Client: The target is a bacterial ABM domain-containing protein: MLLQIYFKVSDENGRAFEEMFRDVYVPAMQVQEGYIGSRLLRLFSPEMHSEISARNTEFNYQMNLVFDTEENRRNWAASDEHSVAFPKAQALAEDVAWRAYDVAEEDSFK
My starting nanobody, numbered sequentially along the chain, is: QVQLVETGGGLVQAGGSLRLSCVASGGTFSDYRFGWFRQAPGKERDFVAGIARDGRATYYQDSVKGRFTISRDNAKNTVYLQMNSLKPEDTAVYYCKARKGGTKYSDELAIVWGRGTLVTVSS

A model of the two together, with the target as the first chain:
């Protein structure tokens, strides 16, 4: 399964947010049952979005978290490590939202 | 259910070291992930460190990172907390916590606490 978490982060906090993901959020997930992997994504500039006809958003950062099951993702969300890590992510953001997905199909070209 | 007993607490001078042990019995040790918590007088119980079921990944509260090491020995059914460079602010009752893997997040019966062991760090 995939959880997408959207963050609105000020330019001032951008570097700190990226460092927090690497140093705080990733280690907290690595001790969890069923954790597969994650990515932190930075949104392209509005100019780049216009060039590709992409829809704009105020969420300039996105975490993609992959767990083997939704139950294990919920175990992560309820974990002690999450209770330490998530407030640190929130403190660097002005807004947070999320969506969860089943992976319907997957391809790894290589 | 697993039962947890912490040992190795005591009085130590600042800058000293102490090793806590948490012995698990009455269950399958490898089914559990473990953590250490501490409670200072007049404060809430705080997370200290966690270890994955397979022992490959660990996580630490910022205030103890680089000074404390959590480990597990499946042959001895024991979780350890090696505490180095101890400070007076590390004074607390230390608790071992176990959570059974493959359980629902809402299953409070999957969680077990030890009775705690007192660590006192004198200046």
């Amino acid at each position: 399964m995939l959880l997408q978490i959207y963050f609105k982060v000020s330019d001032e906090n951008g570097r700190a947010f990226e460092e927090m993901f690497r140093d705080v959020y990733v280690p907290a997930m690595q001790v969890q049952e069923g954790y597969i992997g994650s990515r932190l994504l930075r949104l392209f500039s509005p100019e780049m979005h216009s060039e590709i006809s992409a829809r704009n958003t105020e969420f300039n950062y996105q975490m993609n978290l992959v767990f083997d099951t939704e139950e294990n993702r919920r175990n992560w969300a309820a974990s002690d490590e999450h209770s330490v890590a998530f407030p640190k992510a929130q403190a660097l953001a002005e807004d947070v939202a999320w969506r969860a997905y089943d992976v319907a199909e997957e391809d790894s070209f290589k | 259910q697993v039962q947890l007993v912490e040992t190795g607490g005591g009085l130590v001078q600042a800058g000293g070291s102490l090793r806590l042990s948490c012995v698990a019995s009455g269950g399958t040790f490898s089914d559990y992930r473990f953590g250490w918590f501490r409670q200072a007088p007049g404060k809430e119980r705080d997370f200290v460190a966690g270890i994955a079921r397979d022992g490959r990944a660990t996580y630490y509260q910022d205030s103890v990172k680089g000074r404390f090491t959590i480990s597990r020995d499946n042959a001895k059914n024991t979780v350890y907390l090696q505490m180095n460079s101890l400070k007076p602010e590390d004074t607390a009752v230390y608790y071992c916590k176990a959570r059974k893997g493959g359980t629902k997040y809402s299953d409070e019966l999957a969680i077990v606490w030890g009775r705690g062991t007192l660590v006192t760090v004198s200046s």

Consultant: Every structure and effect on binding here is a model's prediction, not a measurement.

Client: If I mutate the binder's alanine 52 to glutamate, does it lose its grip on the target?

Consultant: Yes, its predicted grip loosens sharply. Ala52, in the CDR2 loop, rests against the target's Val31, and with glutamate the model finds no convincing way to dock. A long, charged side chain probably fits badly where a methyl group meets a hydrophobic neighbor. The starting design remains our template.

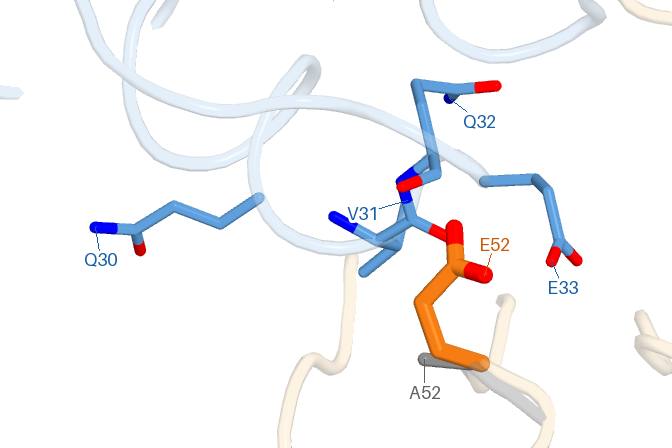
Alanine 52 to glutamate is overlaid on the template's pose near target Gln30, Val31, Gln32 and Glu33, with the old side chain gray, the new one orange and target residues blue. In every panel, a dashed line is a polar contact in that particular model; the text counts only contacts that most of the models share.

Client: Might alanine 57 to tyrosine, with threonine 58 to serine, be expected to bind more poorly?

Consultant: No, it should bind better. In CDR2, Tyr57 lies against the target's Gln30 and Val31 as alanine does, but its ring can cover more surface. Thr58 only grazes target Pro27 and Val31, and serine grazes just Val31. The ring is a plausible source of the gain, though the mutations arrive together. Both enter the template.

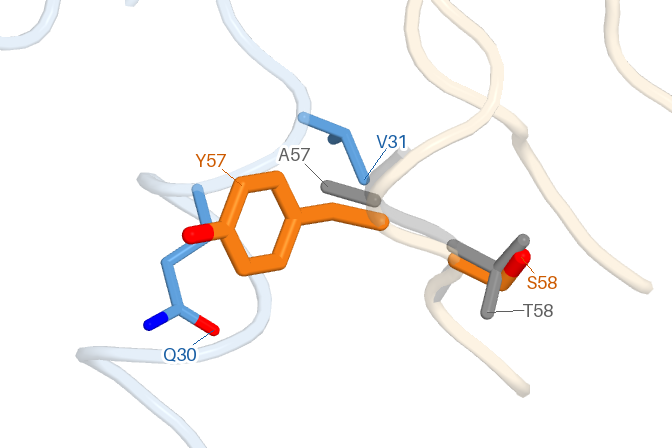
Alanine 57 to tyrosine and threonine 58 to serine are shown with target Gln30 and Val31.

Client: Would the binder do better or worse after alanine 52 to isoleucine?

Consultant: Much worse, the model predicts. Alanine's contact with target Val31 gives way to an uncertain placement of the whole binder. Isoleucine is hydrophobic and would ordinarily suit a valine, so with glutamate also failing, I infer that this spot lacks room. Ala52 stays.

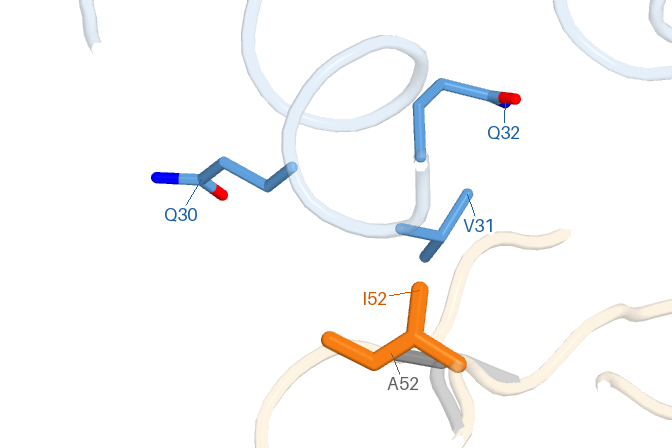
Alanine 52 to isoleucine is overlaid on the template's pose beside target Gln30, Val31 and Gln32.

Client: Does arginine 33 to alanine sacrifice binding strength?

Consultant: Yes, a great deal of predicted strength. The binder's Arg33, in CDR1, leans on target Val31, hydrogen-bonds to its backbone and to Gln32, and forms a salt bridge with Glu81. Alanine lacks the reach, donors and charge for that work, and no reliable complex emerges. We keep the arginine.

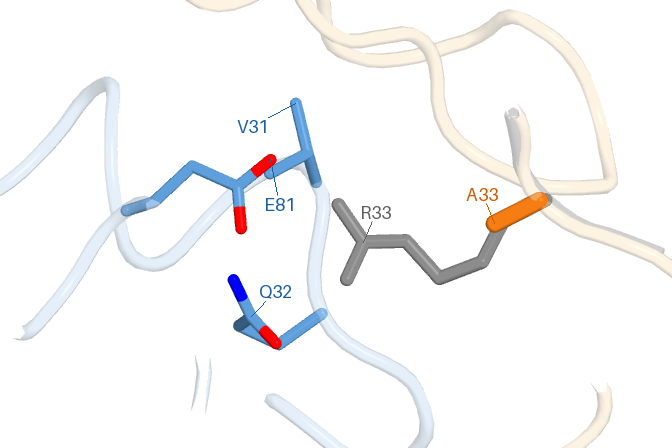
Arginine 33 to alanine is overlaid on the template's pose with target Val31, Gln32 and Glu81.

Client: Is a candidate with arginine 33 to tyrosine, lysine 104 to aspartate and tyrosine 105 to threonine worth synthesizing for tighter binding?

Consultant: No, it is predicted to bind far worse. Tyr33 meets the target's Gln32 and Glu33, hydrogen-bonding to the latter's backbone, but gives up arginine's contacts with Val31 and Glu81. In CDR3, Asp104 only brushes target Glu71 and Asn75, whereas lysine rests on Glu71. Thr105 keeps a backbone hydrogen bond to target Asn75 but loses the ring's contacts with Arg74 and Ala78. A new backbone bond from binder Gly102 to target Glu33 apparently cannot compensate. The lost salt bridge is one suspect among several, and the template stands.

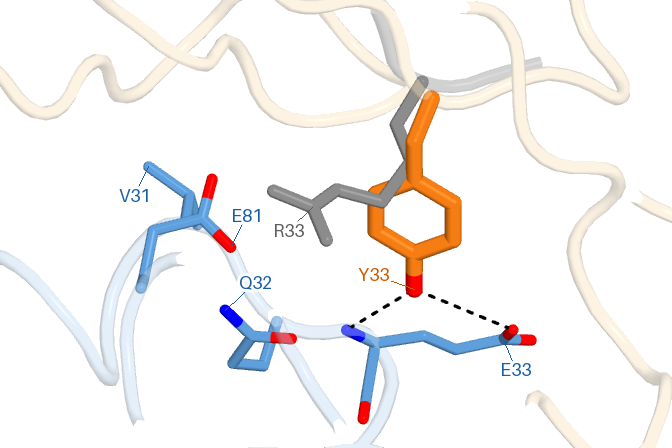
Arginine 33 to tyrosine is shown among target Val31, Gln32, Glu33 and Glu81.

Client: If I make tyrosine 57 to aspartate, does the grip loosen?

Consultant: Yes, severely, according to the prediction. The ring lying over target Gln30 and Val31 is gone, and the binder has no dependable docking position. Since even alanine serves here in the starting design, placing a charge against the valine is likelier to be the trouble than shrinking the side chain. Tyr57 stays.

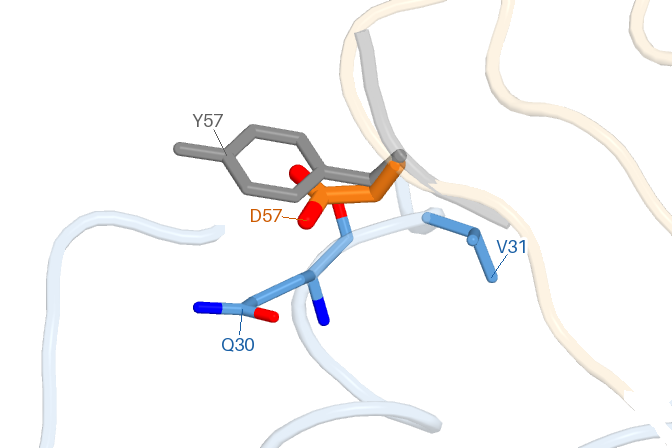
Aspartate replacing tyrosine 57 is overlaid on the template's pose beside target Gln30 and Val31.

Client: Should I expect poorer binding from lysine 104 to serine?

Consultant: No, predicted binding is similar. Lysine lies against target Glu71, while serine only skims Glu71 and Asn75. That contact seems dispensable: opposite charges near each other do not always contribute much. With nothing gained, the template keeps Lys104.

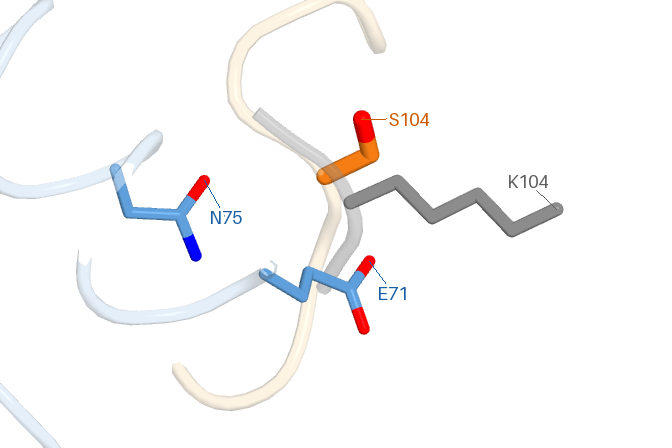
Lysine 104 to serine is shown near target Glu71 and Asn75.

Client: Is binding better or worse after glycine 50 to leucine, tyrosine 57 to tryptophan and tyrosine 59 to phenylalanine?

Consultant: Far worse in the model, which cannot place this candidate with confidence. All are in CDR2. Gly50 sits just within reach of target Val31 and Glu81, Tyr57 covers Gln30 and Val31, and Tyr59 nestles among Pro27, Ala28, Val31, Glu81 and Val84. Leucine or tryptophan may crowd the interface, but I cannot separate the effects. None is carried forward.

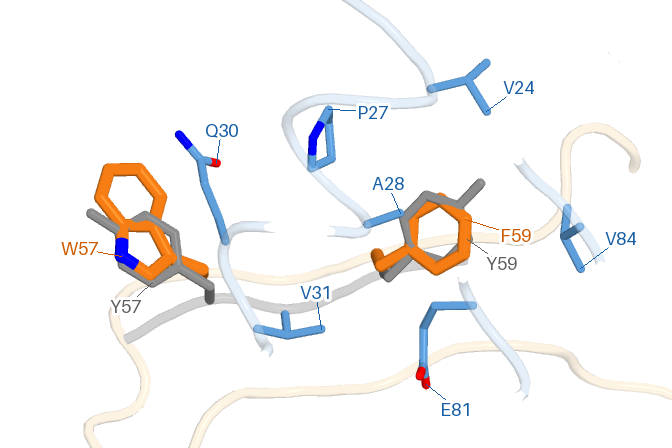
Tyrosine 59 to phenylalanine and tyrosine 57 to tryptophan are shown with target Val24, Pro27, Ala28, Gln30, Val31, Glu81 and Val84.

Client: Does tyrosine 59 to histidine cost binding strength?

Consultant: Yes, the predicted cost is heavy, and no trustworthy binding arrangement remains. Tyr59 occupies a largely hydrophobic patch on the target's helices, including Pro27, Ala28, Val31 and Val84. Histidine is aromatic too, but its smaller, more polar ring probably suits that patch poorly. The template is unchanged.

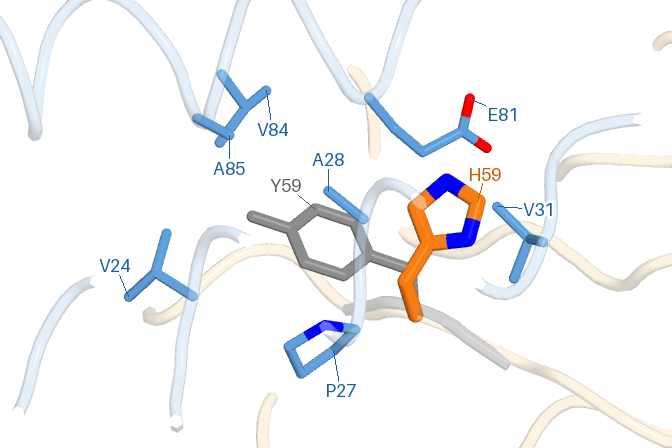
Tyrosine 59 to histidine is overlaid on the template's pose among target Val24, Pro27, Ala28, Val31, Glu81 and Val84.

Client: For tighter binding, is it worth making glycine 50 to glutamate, tyrosine 57 to methionine and tyrosine 59 to leucine?

Consultant: No, expect much weaker binding; the model settles on no clear complex. Flexible side chains replace the rings that cover target Gln30, Val31 and the patch around Pro27. Glu50 also adds bulk and negative charge near the target's Glu81. Any of these could hurt, and we keep none.

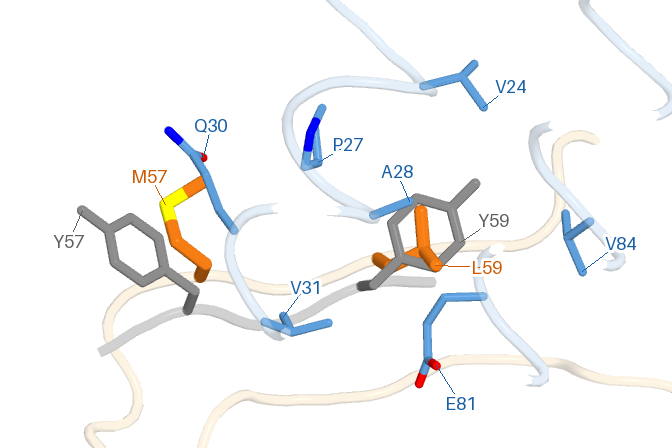
Tyrosine 59 to leucine and tyrosine 57 to methionine are shown with target Val24, Pro27, Ala28, Gln30, Val31, Glu81 and Val84.

Client: Would the binder lose its hold with isoleucine 51 to asparagine, alanine 52 to isoleucine and lysine 97 to histidine?

Consultant: Yes, its predicted hold weakens drastically, leaving its position unresolved. Ile51 makes no consistent contact with the target, Ala52 meets Val31, and Lys97, in CDR3, forms a salt bridge with Asp80 that a shorter, mostly neutral histidine is unlikely to keep. Ile52 is already damaging alone, so this says little about the other mutations. The template stays.

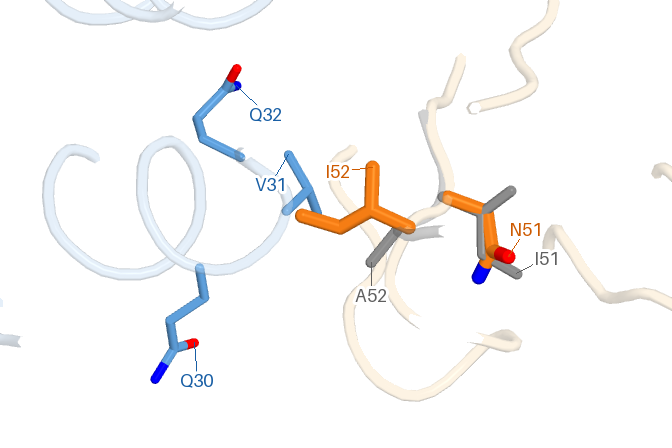
Alanine 52 to isoleucine and isoleucine 51 to asparagine are overlaid on the template's pose near target Gln30, Val31 and Gln32.

Client: Might tyrosine 57 to proline plus tyrosine 59 to serine bind more poorly?

Consultant: Yes, much poorer binding is expected, with no credible docked structure. Both rings flanking target Val31 disappear. Serine probably leaves the hydrophobic patch unfilled, and proline may distort the CDR2 backbone. Neither joins the template.

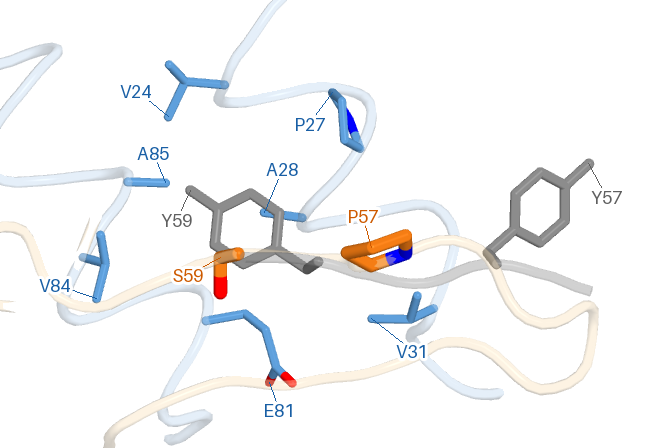
Tyrosine 59 to serine and tyrosine 57 to proline are shown with target Val24, Pro27, Ala28, Val31, Glu81 and Val84.

Client: Would it bind better or worse after tyrosine 59 to phenylalanine alone?

Consultant: Better, by the prediction. Phenylalanine keeps the contacts with target Pro27, Ala28, Val31, Glu81 and Val84, and adds Val24. Dropping the hydroxyl likely lets the ring settle more comfortably into hydrophobic surroundings. Elsewhere, binder Tyr105 gains a hydrogen bond to the backbone of target Ala78 and leaves Arg74. The earlier loss with Phe59 therefore probably comes from the accompanying Leu50 or Trp57. Phe59 enters the template.

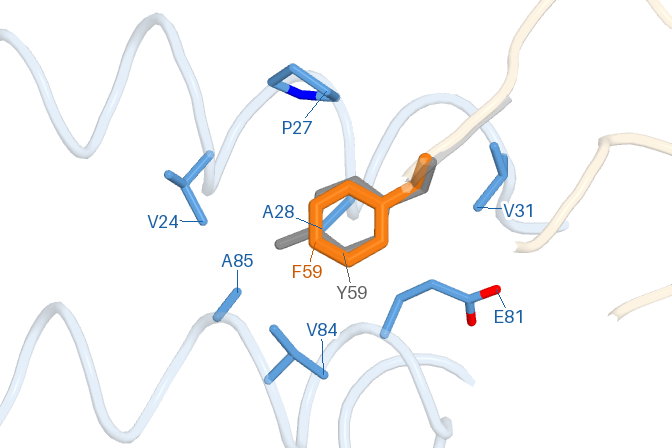
Tyrosine 59 to phenylalanine is shown among target Val24, Pro27, Ala28, Val31, Glu81 and Val84.

Client: Do serine 58 to threonine, phenylalanine 59 to tyrosine and lysine 104 to arginine together sacrifice strength?

Consultant: Yes, predicted strength falls steeply. With its hydroxyl back, residue 59 loses target Val24 and Val31. Thr58 only brushes Val31, where serine also brushes Pro27, and Arg104 merely skims Glu71 and Asn75 instead of resting on Glu71. The binder's framework Lys65 also loses its hydrogen bond to the backbone of target Asp23. This fits a preference for Phe59, though it may not account for the whole drop. We keep the template.

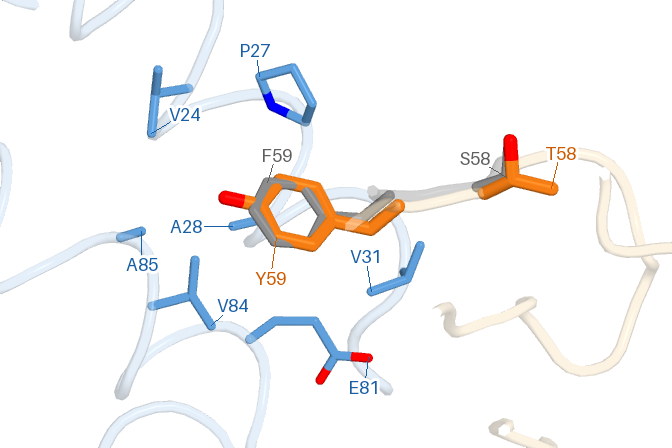
Phenylalanine 59 to tyrosine and serine 58 to threonine are shown with target Val24, Pro27, Ala28, Val31, Glu81 and Val84.

Client: If I want tighter binding, should I synthesize tyrosine 57 to phenylalanine with arginine 99 to aspartate and tyrosine 105 to tryptophan?

Consultant: No, it is expected to bind far worse, and the model cannot dock it reliably. In the template, Tyr57 covers target Gln30 and Val31, and Arg99 grazes Asn75. Tyr105 lies along Asn75, Ala78 and Ser79, with hydrogen bonds to Asn75, Ala78 and Asp80. Tryptophan may upset that network, or Asp99 may be repelled by target Asp80, but no single cause is established. Nothing carries over.

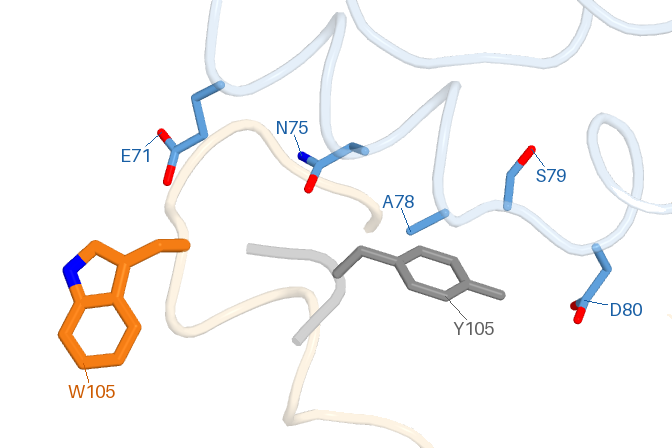
Tyrosine 105 to tryptophan is overlaid on the template's pose near target Glu71, Asn75, Ala78, Ser79 and Asp80.

Client: Would the grip loosen with arginine 99 to isoleucine, glycine 102 to tyrosine and alanine 110 to threonine?

Consultant: No, the predicted grip tightens. All are in CDR3. Gly102 hardly reaches target Glu33, whereas Tyr102 lies against Arg74 and Asn75 and makes a backbone hydrogen bond to Asn75. Residue 99 trades a faint contact with target Asn75 for one with Asp80, and residue 110 has no steady contact either way. The loop seems to rearrange: binder Thr103 and Tyr105 lose their backbone bonds to Asn75, and Lys104 leaves Glu71. A ring suits the flat polar groups of arginine and asparagine, so Tyr102 may drive the gain, but it is never tried alone. The template takes all three.

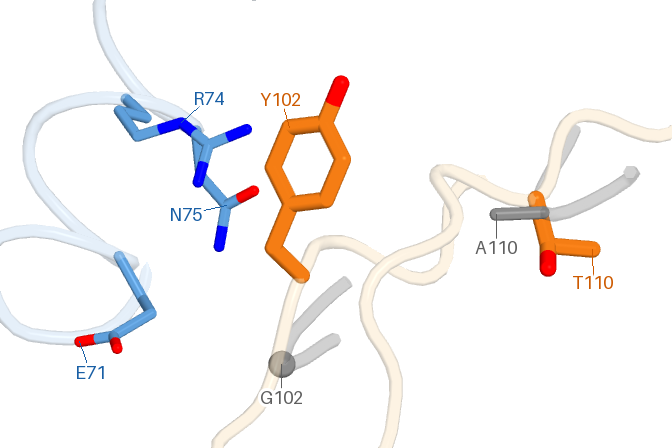
Glycine 102 to tyrosine and alanine 110 to threonine are shown near target Glu71, Arg74 and Asn75, with the old binder overlaid on the new pose.

Client: Might arginine 33 to leucine with arginine 53 to tyrosine bind more poorly?

Consultant: Yes, far poorer binding is expected, and no well-defined complex forms. Binder Arg33 bonds to the backbone of target Val31 and pairs with Glu81, while Arg53, in CDR2, rests on the target's Glu33 and forms a salt bridge with it. Neutral replacements cannot supply those charge pairs, which probably explains the loss. Both arginines stay.

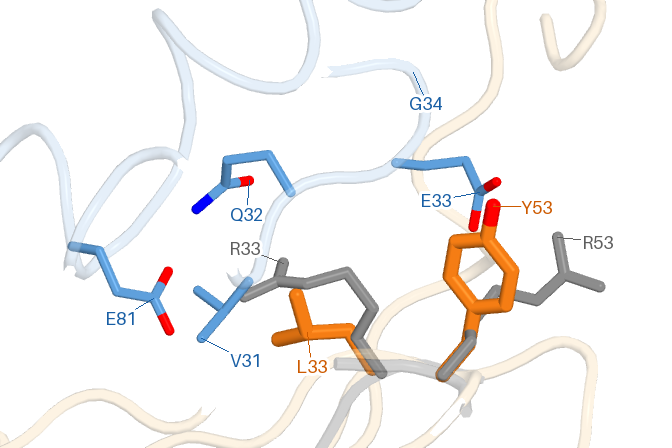
Arginine 33 to leucine and arginine 53 to tyrosine are overlaid on the template's pose near target Val31, Gln32, Glu33 and Glu81.

Client: Which design comes out best overall?

Consultant: The template carrying Tyr57, Ser58, Phe59, Ile99, Tyr102 and Thr110. It is predicted to bind far better than the start, with a confidently modelled interface: QVQLVETGGGLVQAGGSLRLSCVASGGTFSDYRFGWFRQAPGKERDFVAGIARDGRYSFYQDSVKGRFTISRDNAKNTVYLQMNSLKPEDTAVYYCKAIKGYTKYSDELTIVWGRGTLVTVSS

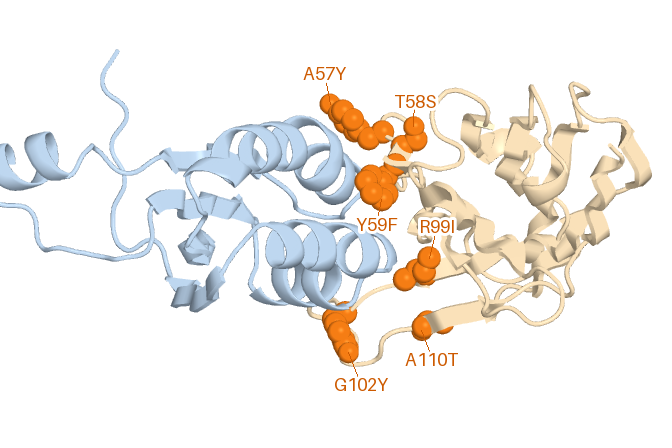
The final complex is shown with the target pale blue, the binder pale orange and the side chains that differ from the start as orange spheres.

Client: So what does this target want from a binder?

Consultant: The predictions favor a close hydrophobic fit around the target's Val31: a small alanine at binder position 52, tyrosine at 57 alongside Ser58, and phenylalanine at 59 reaching toward target Val24 and Val84. Framework Phe37 and Phe47 add contact around target Asp80.

Around that core, they favor complementary charges. Binder Arg33 pairs with target Glu81, and every candidate replacing it fares badly. Binder Arg53, Lys97 and Asp62 pair with target Glu33, Asp80 and Lys88 respectively, and Lys65 bonds to the backbone of target Asp23, though none of these is tested alone. In CDR3, the favored loop sets Tyr102 against target Arg74 and Asn75, while Lys104 appears to matter little.

The predictions argue against enlarging residue 52, putting negative charge at 57, making the ring at 59 more polar or removing Arg33. They also suggest caution about replacing Gly50, although that evidence comes only from combined mutations.